# Nanobody design against a Knr4/Smi1-like domain-containing protein

Target, a Knr4/Smi1-like domain-containing protein: MEDVIEKLRELNEPVPVPLELPEEELLVEIEEELLIGIPAEFREFLLLVSDVVYGRLEPVTVTDPHSHTYLPEVAATAWDLGVPRELIPLCEDDGSYYCVAEDGEVVLWADGDLTDESWDSVWVWARDVWLES

Starting nanobody (numbered sequentially along the chain): QVQLQESGGGVVGPGGSLRLACAFSGRIDIINRLAWFRQTPGEERDFVAAISGKDGSTSYGDFVEGRFTITRDNAKNTVNLQMNFLKPEDTADYYCAARVRETPFKSQVYWGQGTQVTVSS

A model of the two together, with the target as the first chain:
């Protein structure tokens, strides 16, 4: 976990309008808006690295309701497309969705179905997918 | 357009059980998700459990650890929370909530008034 966070902070790309990290209260507001529970490691991910811009992939964010990465909007779209409601989108990728399951596992939904690909946590996903994008 | 009324709170000893109920009325055909949250004084609300309106899929907060079960009774228009093996840490106000689509372009969440659960020796 710490190695991934340090790497993401190091590789964070400069952008004209930097993203911001949320406070815990904002995550509670998101949970209340969607009636979801954000798993603990995903909560840590959002609190610690959701302001990072790196590579091809753009994981969800929570601080700007007008962003194309805004979690409530990404989730609404994913769920309308058929992603199971118990899964929380982590990252959209060309019509596919990496999603966080209740137990913190990340799974891939593609072509209308869950695939058999999985990662044990958002941190494993960040190491093996996001940082390699 | 949706009203929610919780019941079933009370005082029990550690290891005991309670069953909370939430009766919902009004435009119930537009409810797409029902949930329970809890709140202790001075803290933010914690997610407890949710059930989706169409497929009945459920999810639970981490602290539940298999002790609580959310169910929906469509005939009675209630959502229930069976709470087993209660701990003092479960002491809180418990709130029922419903997420609805009020128009094709708007979703909204309605909350109940809450019911107190106290777990004490």
């Amino acid at each position: 976990m710490e190695d991934v966070i340090e790497k993401l902070r190091e590789l964070n790309e400069p952008v004209p309008v930097p993203l911001e990290l949320p406070e815990e209260e904002l995550l509670v507001e998101i949970e209340e808006e969607l009636l979801i529970g954000i798993p603990a490691e995903f909560r840590e991910f959002l609190l610690l690295v959701s302001d990072v811009v790196y590579g091809r992939l753009e994981p969800v964010t929570v601080t700007d309701p007008h962003s194309h990465t805004y979690l409530p909007e990404v989730a609404a779209t994913a769920w309308d497309l058929g992603v199971p409601r118990e899964l929380i989108p982590l990252c959209e990728d060309d019509g596919s969705y990496y999603c966080v399951a209740e137990d913190g596992e990340v799974v891939l939904w593609a072509d209308g179905d869950l695939t058999d690909e999985s990662w044990d946590s958002v941190w494993v996903w960040a190491r093996d997918v996001w940082l390699e994008s | 357009q949706v009203q929610l009324q919780e019941s079933g709170g009370g005082v029990v000893g550690p290891g005991g059980s309670l069953r909370l109920a939430c009766a919902f009325s009004g435009r119930i055909d537009i409810i797409n998700r029902l949930a329970w949250f809890r709140q202790t004084p001075g803290e933010e609300r914690d997610f407890v459990a949710a059930i989706s309106g169409k497929d009945g899929s459920t999810s639970y907060g981490d602290f539940v650890e298999g002790r609580f079960t959310i169910t929906r009774d469509n005939a009675k228009n209630t959502v229930n929370l069976q709470m087993n093996f209660l701990k003092p840490e479960d002491t809180a106000d418990y709130y029922c909530a419903a997420r609805v689509r009020e128009t094709p372009f708007k979703s909204q969440v309605y909350w109940g008034q809450g019911t107190q659960v106290t777990v004490s020796s």

Binding was never measured; every structure and outcome here is a computer prediction.

Step 1. Against the target, the binder with Arg101 changed to Lys was predicted to perform better than the starting design. In CDR3, Arg101 had only grazed the target's Asp80, and the lysine made no steady contact with the target. The mutation kept the positive charge while replacing a broad guanidinium group with a smaller amine, but the contacts did not explain the gain. This variant became the running best.

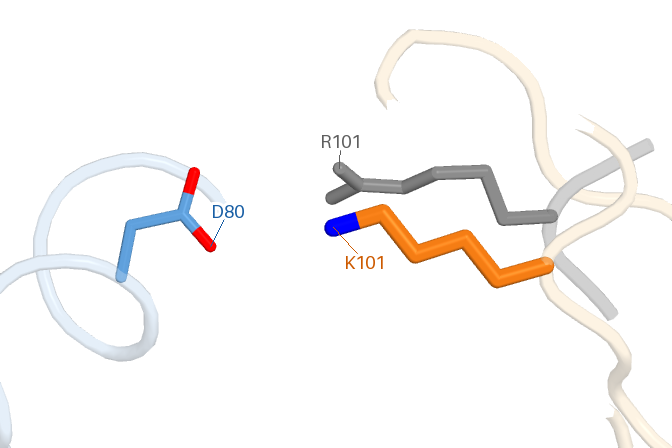
Arg101 to Lys near the target's Asp80, with the old side chain in gray, the new one in orange and target residues in blue. Here and below, any dashes link polar atoms that lie close in one sampled model; the description keeps to bonds found in a majority of the models.

Step 2. Calculations indicated that Arg33 to Ile, in CDR1, disfavored complex formation with the target. The arginine had rested against the target's Leu35 and hydrogen-bonded to its backbone, at the price of lying near the like charge of the target's Arg85. Isoleucine touched both residues and removed that repulsion, but its hydrocarbon side chain could not form the hydrogen bond. The trade apparently did not pay for a side chain of this size and shape, and the mutation was dropped.

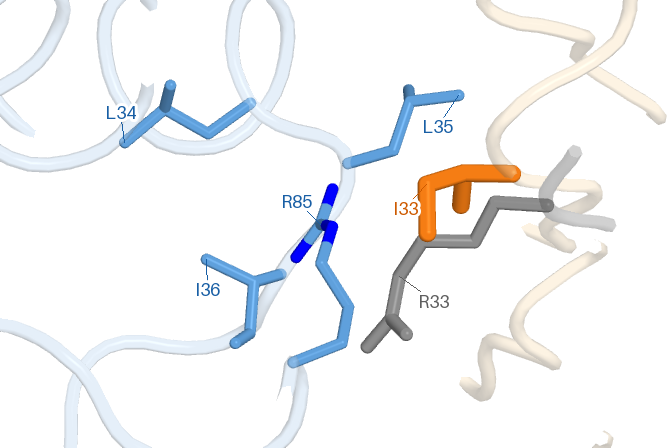
Arg33 to Ile, with the target's Leu34, Leu35, Ile36 and Arg85.

Step 3. The binder bearing Arg33 to Val was predicted to engage the target more tightly than the running best did. Like isoleucine, valine gave up the backbone hydrogen bond, removed the charge repulsion and lay against the target's Leu35 and Arg85. Since the two had the same partners, losing the charge could not be the whole explanation. Valine is one carbon smaller and may have fitted between those residues with less crowding. Val33 joined Lys101 in the running best.

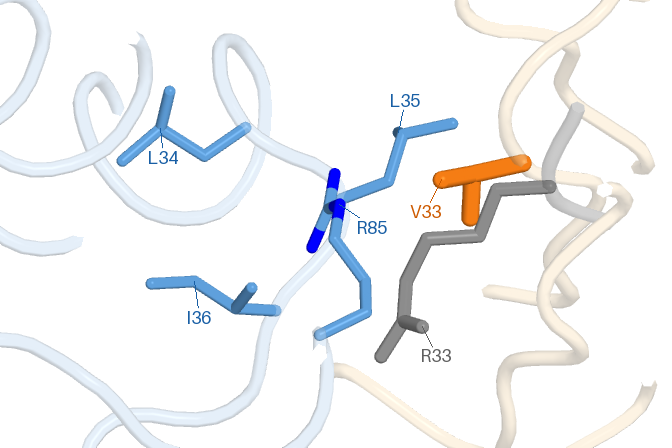
Arg33 to Val, with the target's Leu34, Leu35, Ile36 and Arg85.

Step 4. One would expect the Ala97 to Ile variant, compared with the running best, to bind the target far more weakly. Ala97, at the base of CDR3, had sat directly against the target's Leu35. With isoleucine there, the complex could not be modelled with confidence, so no new contacts could be read. Alanine probably left room for the leucine that a larger, branched side chain took away. Ala97 was retained.

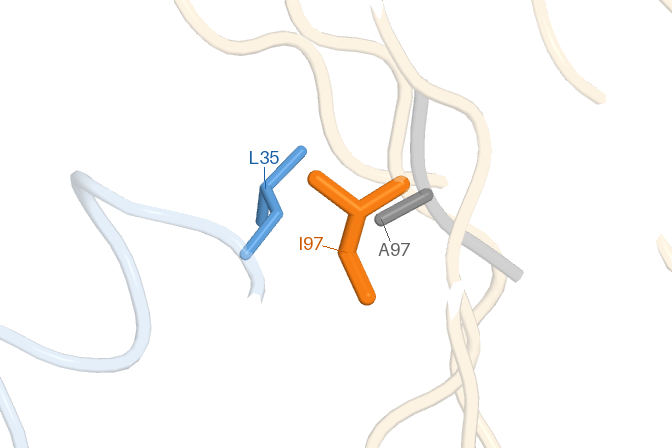
Ala97 to Ile, with the target's Leu35.

Step 5. The form carrying both Ala35 to Leu and Ser52 to Thr was predicted to perform far worse against the target than the running best. The binder's Ala35, in CDR1, had touched the target's Leu35, while Ser52 in CDR2 had touched the target's Arg85. No reliable binding arrangement emerged for the variant. Both mutations added bulk at existing contacts, which made crowding a plausible cause, but their effects could not be separated. Neither was kept.

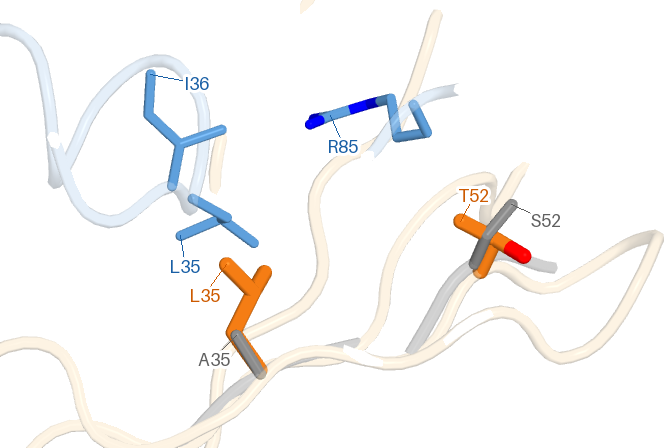
Ala35 to Leu and Ser52 to Thr, with the variant laid onto the earlier design's pose beside the target's Leu35, Ile36 and Arg85.

Step 6. Calculations indicated that Val33 to Arg together with Pro104 to Asp was roughly neutral toward complex formation. The restored arginine touched the target's Leu35 and Arg85 as valine had, and brought back both the hydrogen bond to the Leu35 backbone and the like-charge pairing with Arg85. Position 104, in CDR3, had no steady target contact with either side chain. Elsewhere, the binder's Trp111 lost touch with the target's Leu35. Given valine's advantage in step 3, Asp104 may have offset the return of arginine, though the contacts did not show how. The running best was unchanged.

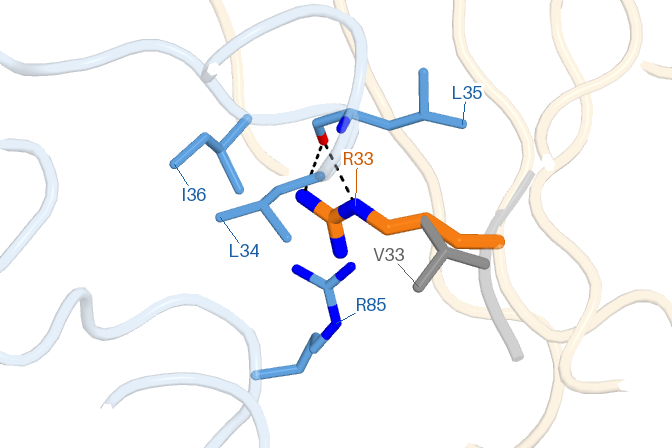
Val33 to Arg, with the target's Leu34, Leu35, Ile36 and Arg85.

Step 7. The binder bearing Gly53 to Phe was predicted to engage the target about as tightly as the running best did. Neither the glycine nor the phenylalanine at this CDR2 position made lasting contact with the target. A large aromatic ring was tolerated, presumably because it lay clear of the interface, where it had little to gain or disturb. The mutation was not adopted at this step.

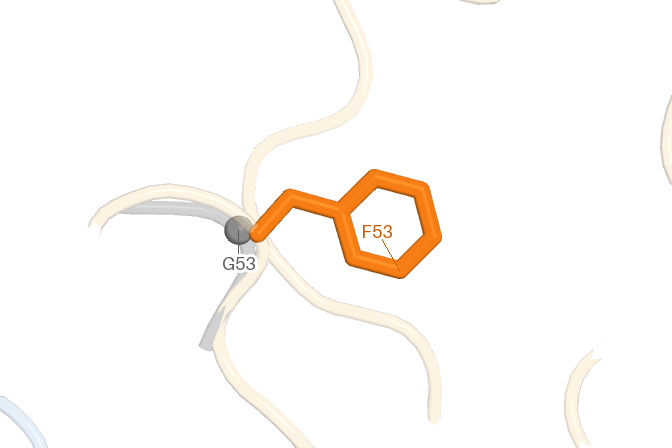
Gly53 to Phe, with no target residue close enough to be drawn.

Step 8. One would expect the Ser57 to Arg variant to bind about as tightly as the running best. Ser57, in CDR2, had hydrogen-bonded to the target's Glu86, whereas arginine lay against that glutamate and formed a salt bridge with it. One polar interaction thus replaced another. A salt bridge at a protein surface competes with water and restrains a flexible side chain, which may be why it brought no net gain. Ser57 stayed.

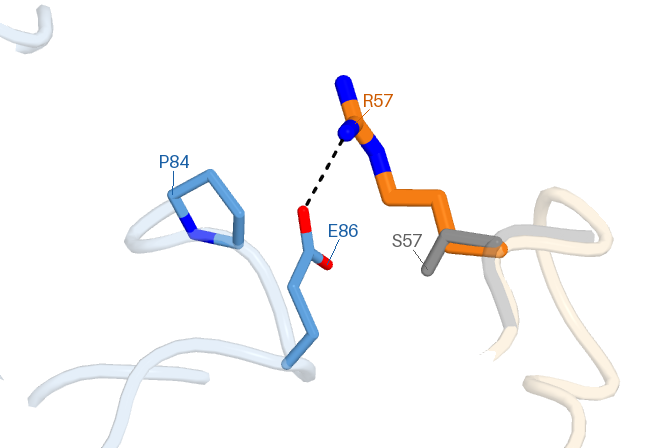
Ser57 to Arg, with the target's Pro84 and Glu86.

Step 9. Against the target, the form with Ala50 to Val and Ser59 to Thr, both in CDR2, was predicted to perform worse than the running best. Ala50 had brushed the target's Leu35, and valine brushed both Leu35 and Ile36. Ser59 had been in marginal contact with the target's Glu86 and Glu102, while threonine settled against Glu102 alone. These modest shifts did not account for the loss, and it could not be assigned to either mutation. Both were discarded.

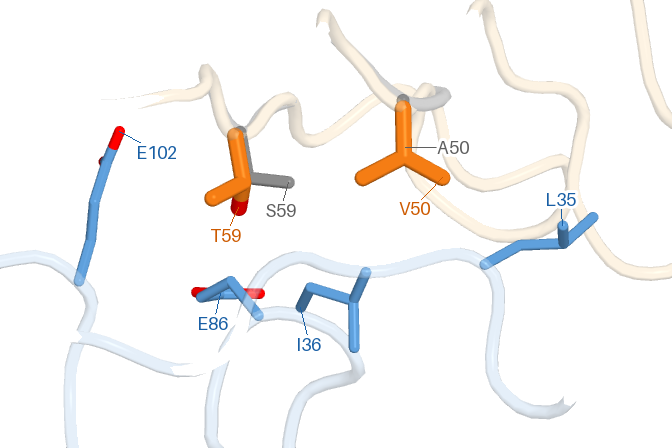
Ala50 to Val and Ser59 to Thr, with the target's Leu35, Ile36, Glu86 and Glu102.

Step 10. Calculations indicated that Ala35 to Val combined with Arg99 to Ile strongly disfavored complex formation. The binder's Ala35 had touched the target's Leu35. Arg99, in CDR3, had lain along the target's Leu34 and Leu35 and hydrogen-bonded to the backbone of its Glu33, while sitting near the like charge of its Arg85. The variant could not be placed on the target with any confidence. As in step 5, the binder's Ala35 had been enlarged, which suggested that space there was tight, although each time a second mutation could have been responsible. The pair was rejected.

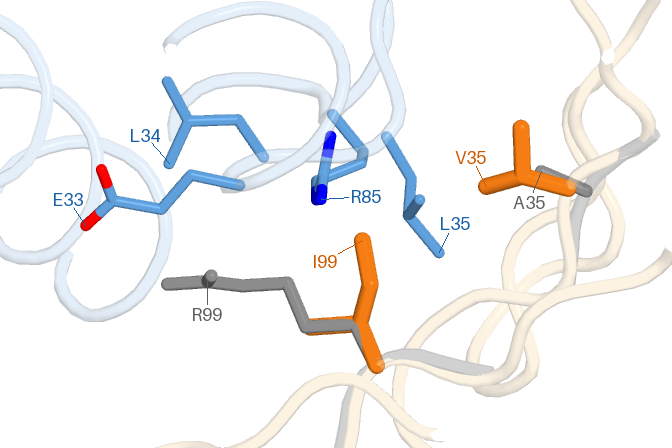
Ala35 to Val and Arg99 to Ile, with the variant laid onto the earlier design's pose beside the target's Glu33, Leu34, Leu35 and Arg85.

Step 11. The binder bearing Val109 to Ala was predicted to engage the target far less tightly than the running best did. Val109, late in CDR3, had rested on the target's Glu33, while alanine made only a glancing contact with the target's Glu32. Removing two methyl groups probably left the binder short of the surface it needed against the end of this target helix. Val109 was kept.

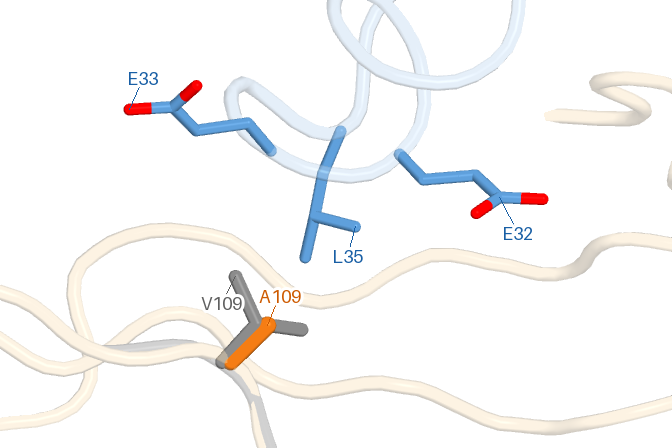
Val109 to Ala, with the target's Glu32, Glu33 and Leu35.

Step 12. One would expect the Val109 to Ile variant, compared with the running best, to bind far more weakly. Isoleucine contacted the target's Leu35 in place of Glu33, and the binder's Trp111 lost its own contact with Leu35. The extra carbon may have upset the arrangement of side chains around that leucine. Taken with step 11, this suggested a narrow size requirement, since both a smaller and a larger hydrophobic residue fared much worse than valine. The running best stood.

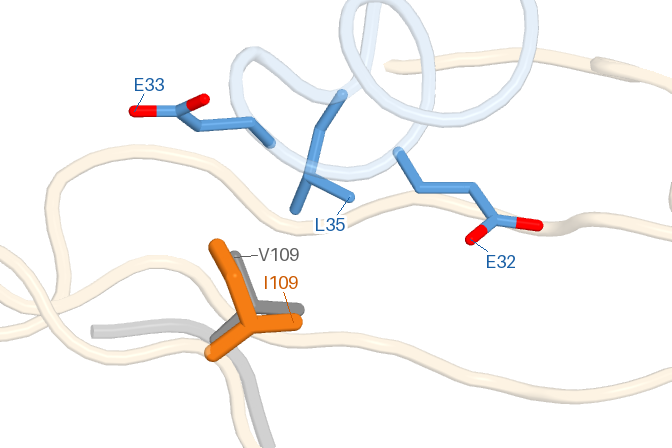
Val109 to Ile, with the target's Glu32, Glu33 and Leu35.

Step 13. Against the target, the Pro104 to Asn form was predicted to perform on a par with the running best. Neither residue had a steady contact with the target. Exchanging proline's rigid ring for a polar, more flexible residue seemed to matter little in this part of CDR3, consistent with a position outside the interface. Pro104 remained.

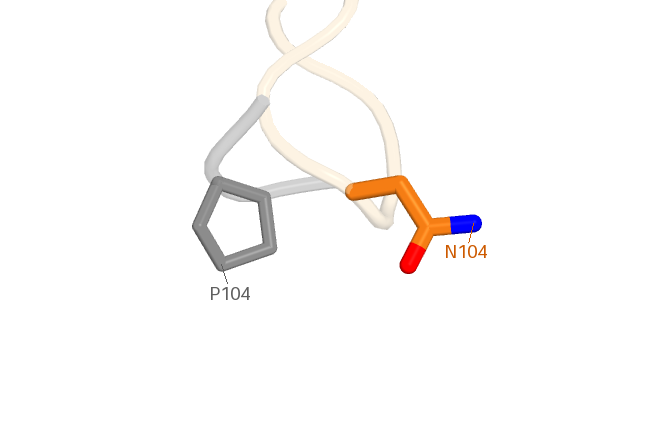
Pro104 to Asn, with the old binder laid onto the new pose and no target residue near enough to be drawn.

Step 14. Calculations indicated that Ala98 to Val, in CDR3, was about neutral toward complex formation. Both side chains made only faint contact with the target's Leu35. Elsewhere, the binder's Phe47 lost contact with Leu35 and its Val109 with the target's Glu33, at no evident cost. Position 98 accepted some added bulk, perhaps because it pointed less directly at the leucine than its neighbor Ala97 did. The mutation was not carried forward.

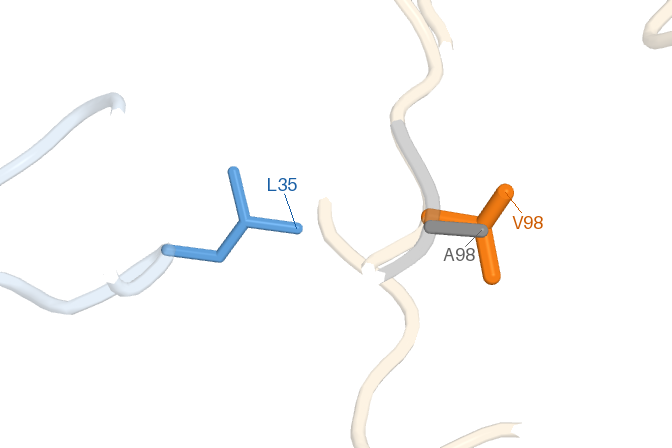
Ala98 to Val, with the target's Leu35.

Step 15. The binder bearing Ala50 to Gly and Ser57 to Thr was predicted to engage the target less tightly than the running best did. Glycine gave up alanine's light touch on the target's Leu35. Threonine stayed against the target's Glu86 but, despite its hydroxyl group, did not reproduce serine's hydrogen bond. Unlike arginine in step 8, it supplied no replacement polar interaction. Either loss, or the added backbone flexibility of glycine, could have contributed, and neither mutation was kept.

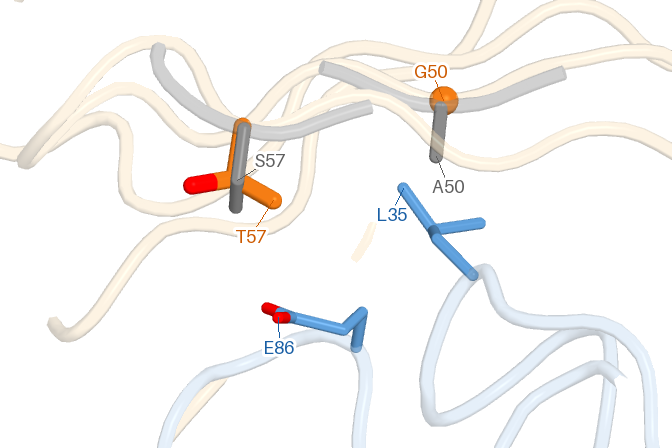
Ala50 to Gly and Ser57 to Thr, with the target's Leu35 and Glu86.

Step 16. One would expect the variant with Gly53 to Phe and Arg99 to Met to bind more tightly than the running best. Phe53 again made no steady target contact. Methionine preserved arginine's contacts with the target's Leu34 and Leu35, giving up the hydrogen bond to the Glu33 backbone but ending the repulsion with Arg85. The binder's Ser59 came to rest on the target's Glu102, while its Val109 lost contact with Glu33 and its Trp111 with Leu35.

Because Gly53 to Phe alone had been neutral in step 7, Met99 was the likelier source of the gain. Its uncharged, unbranched chain may have followed the two leucines more easily than the branched isoleucine tried, with another mutation, in step 10. Both mutations entered the running best.

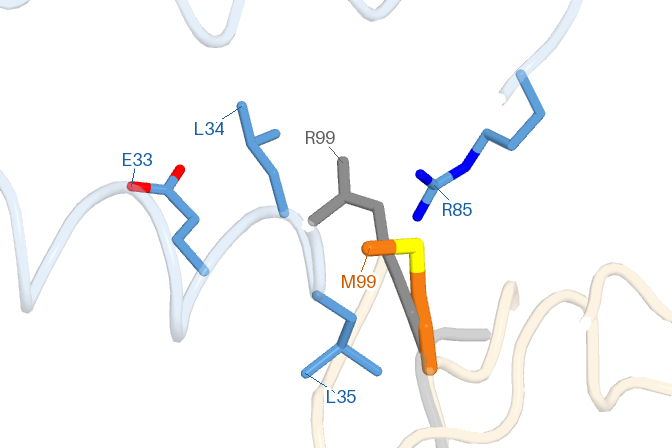
Arg99 to Met, with the target's Glu33, Leu34, Leu35 and Arg85.

Step 17. Against the target, the Val33 to Leu form was predicted to perform worse than the running best. Leucine touched the target's Leu35 and Arg85 just as valine did, so the contacts alone did not explain the difference. Together with the isoleucine result in step 2, it suggested that the site suited a compact hydrophobic residue better than a larger one. Val33 was retained.

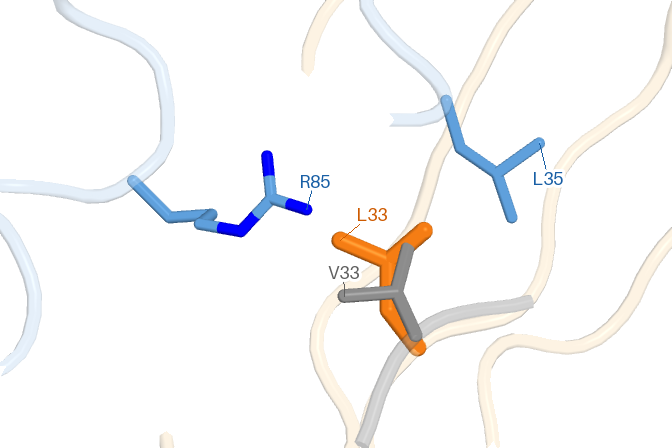
Val33 to Leu, with the target's Leu35 and Arg85.

The best design overall came from step 16 and carried Arg33 to Val, Gly53 to Phe, Arg99 to Met and Arg101 to Lys. It was predicted to bind far better than the starting design, and its interface was modelled with confidence.

Final nanobody: QVQLQESGGGVVGPGGSLRLACAFSGRIDIINVLAWFRQTPGEERDFVAAISFKDGSTSYGDFVEGRFTITRDNAKNTVNLQMNFLKPEDTADYYCAAMVKETPFKSQVYWGQGTQVTVSS

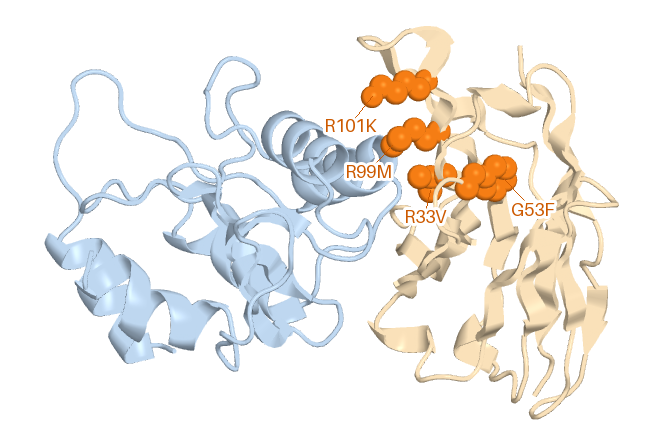
The whole final complex, with the target in pale blue, the binder in pale orange and the side chains that differ from the start as orange spheres.

The predictions favored a binder built around the target's loop residue Leu35. In the final model, the binder's Val33, Ala35, Phe37, Phe47, Ala97, Met99 and Val109 surrounded this leucine. Framework residues extended the interface: Phe37, Arg45 and Trp111 lay against the target's helical Glu32, and Phe47 covered its Ile36 and Gly37. At the polar edges, the binder's Ser59 and the backbone of Tyr60 met the target's Glu102, and the binder's Asp62 hydrogen-bonded to the backbone of the target's Ala40. The binder's Lys101 formed a salt bridge with the target's Asp80, although that bridge had not appeared when the lysine was introduced.

Around the target's Leu35, the predictions favored a close hydrophobic fit over sheer size: valine at binder positions 33 and 109, alanine at 97 and, on less direct evidence, alanine at 35 and methionine at 99. Near the target's Arg85, uncharged side chains of suitable shape appeared preferable to arginine, even at the cost of a hydrogen bond. Position 57 did equally well with serine or arginine, each making a polar interaction with the target's Glu86, and positions 53, 98 and 104 tolerated the substitutions tried. The changes to avoid, by these predictions, were added bulk at 97 and probably 35, isoleucine or leucine at 33, and a residue either smaller or larger than valine at 109.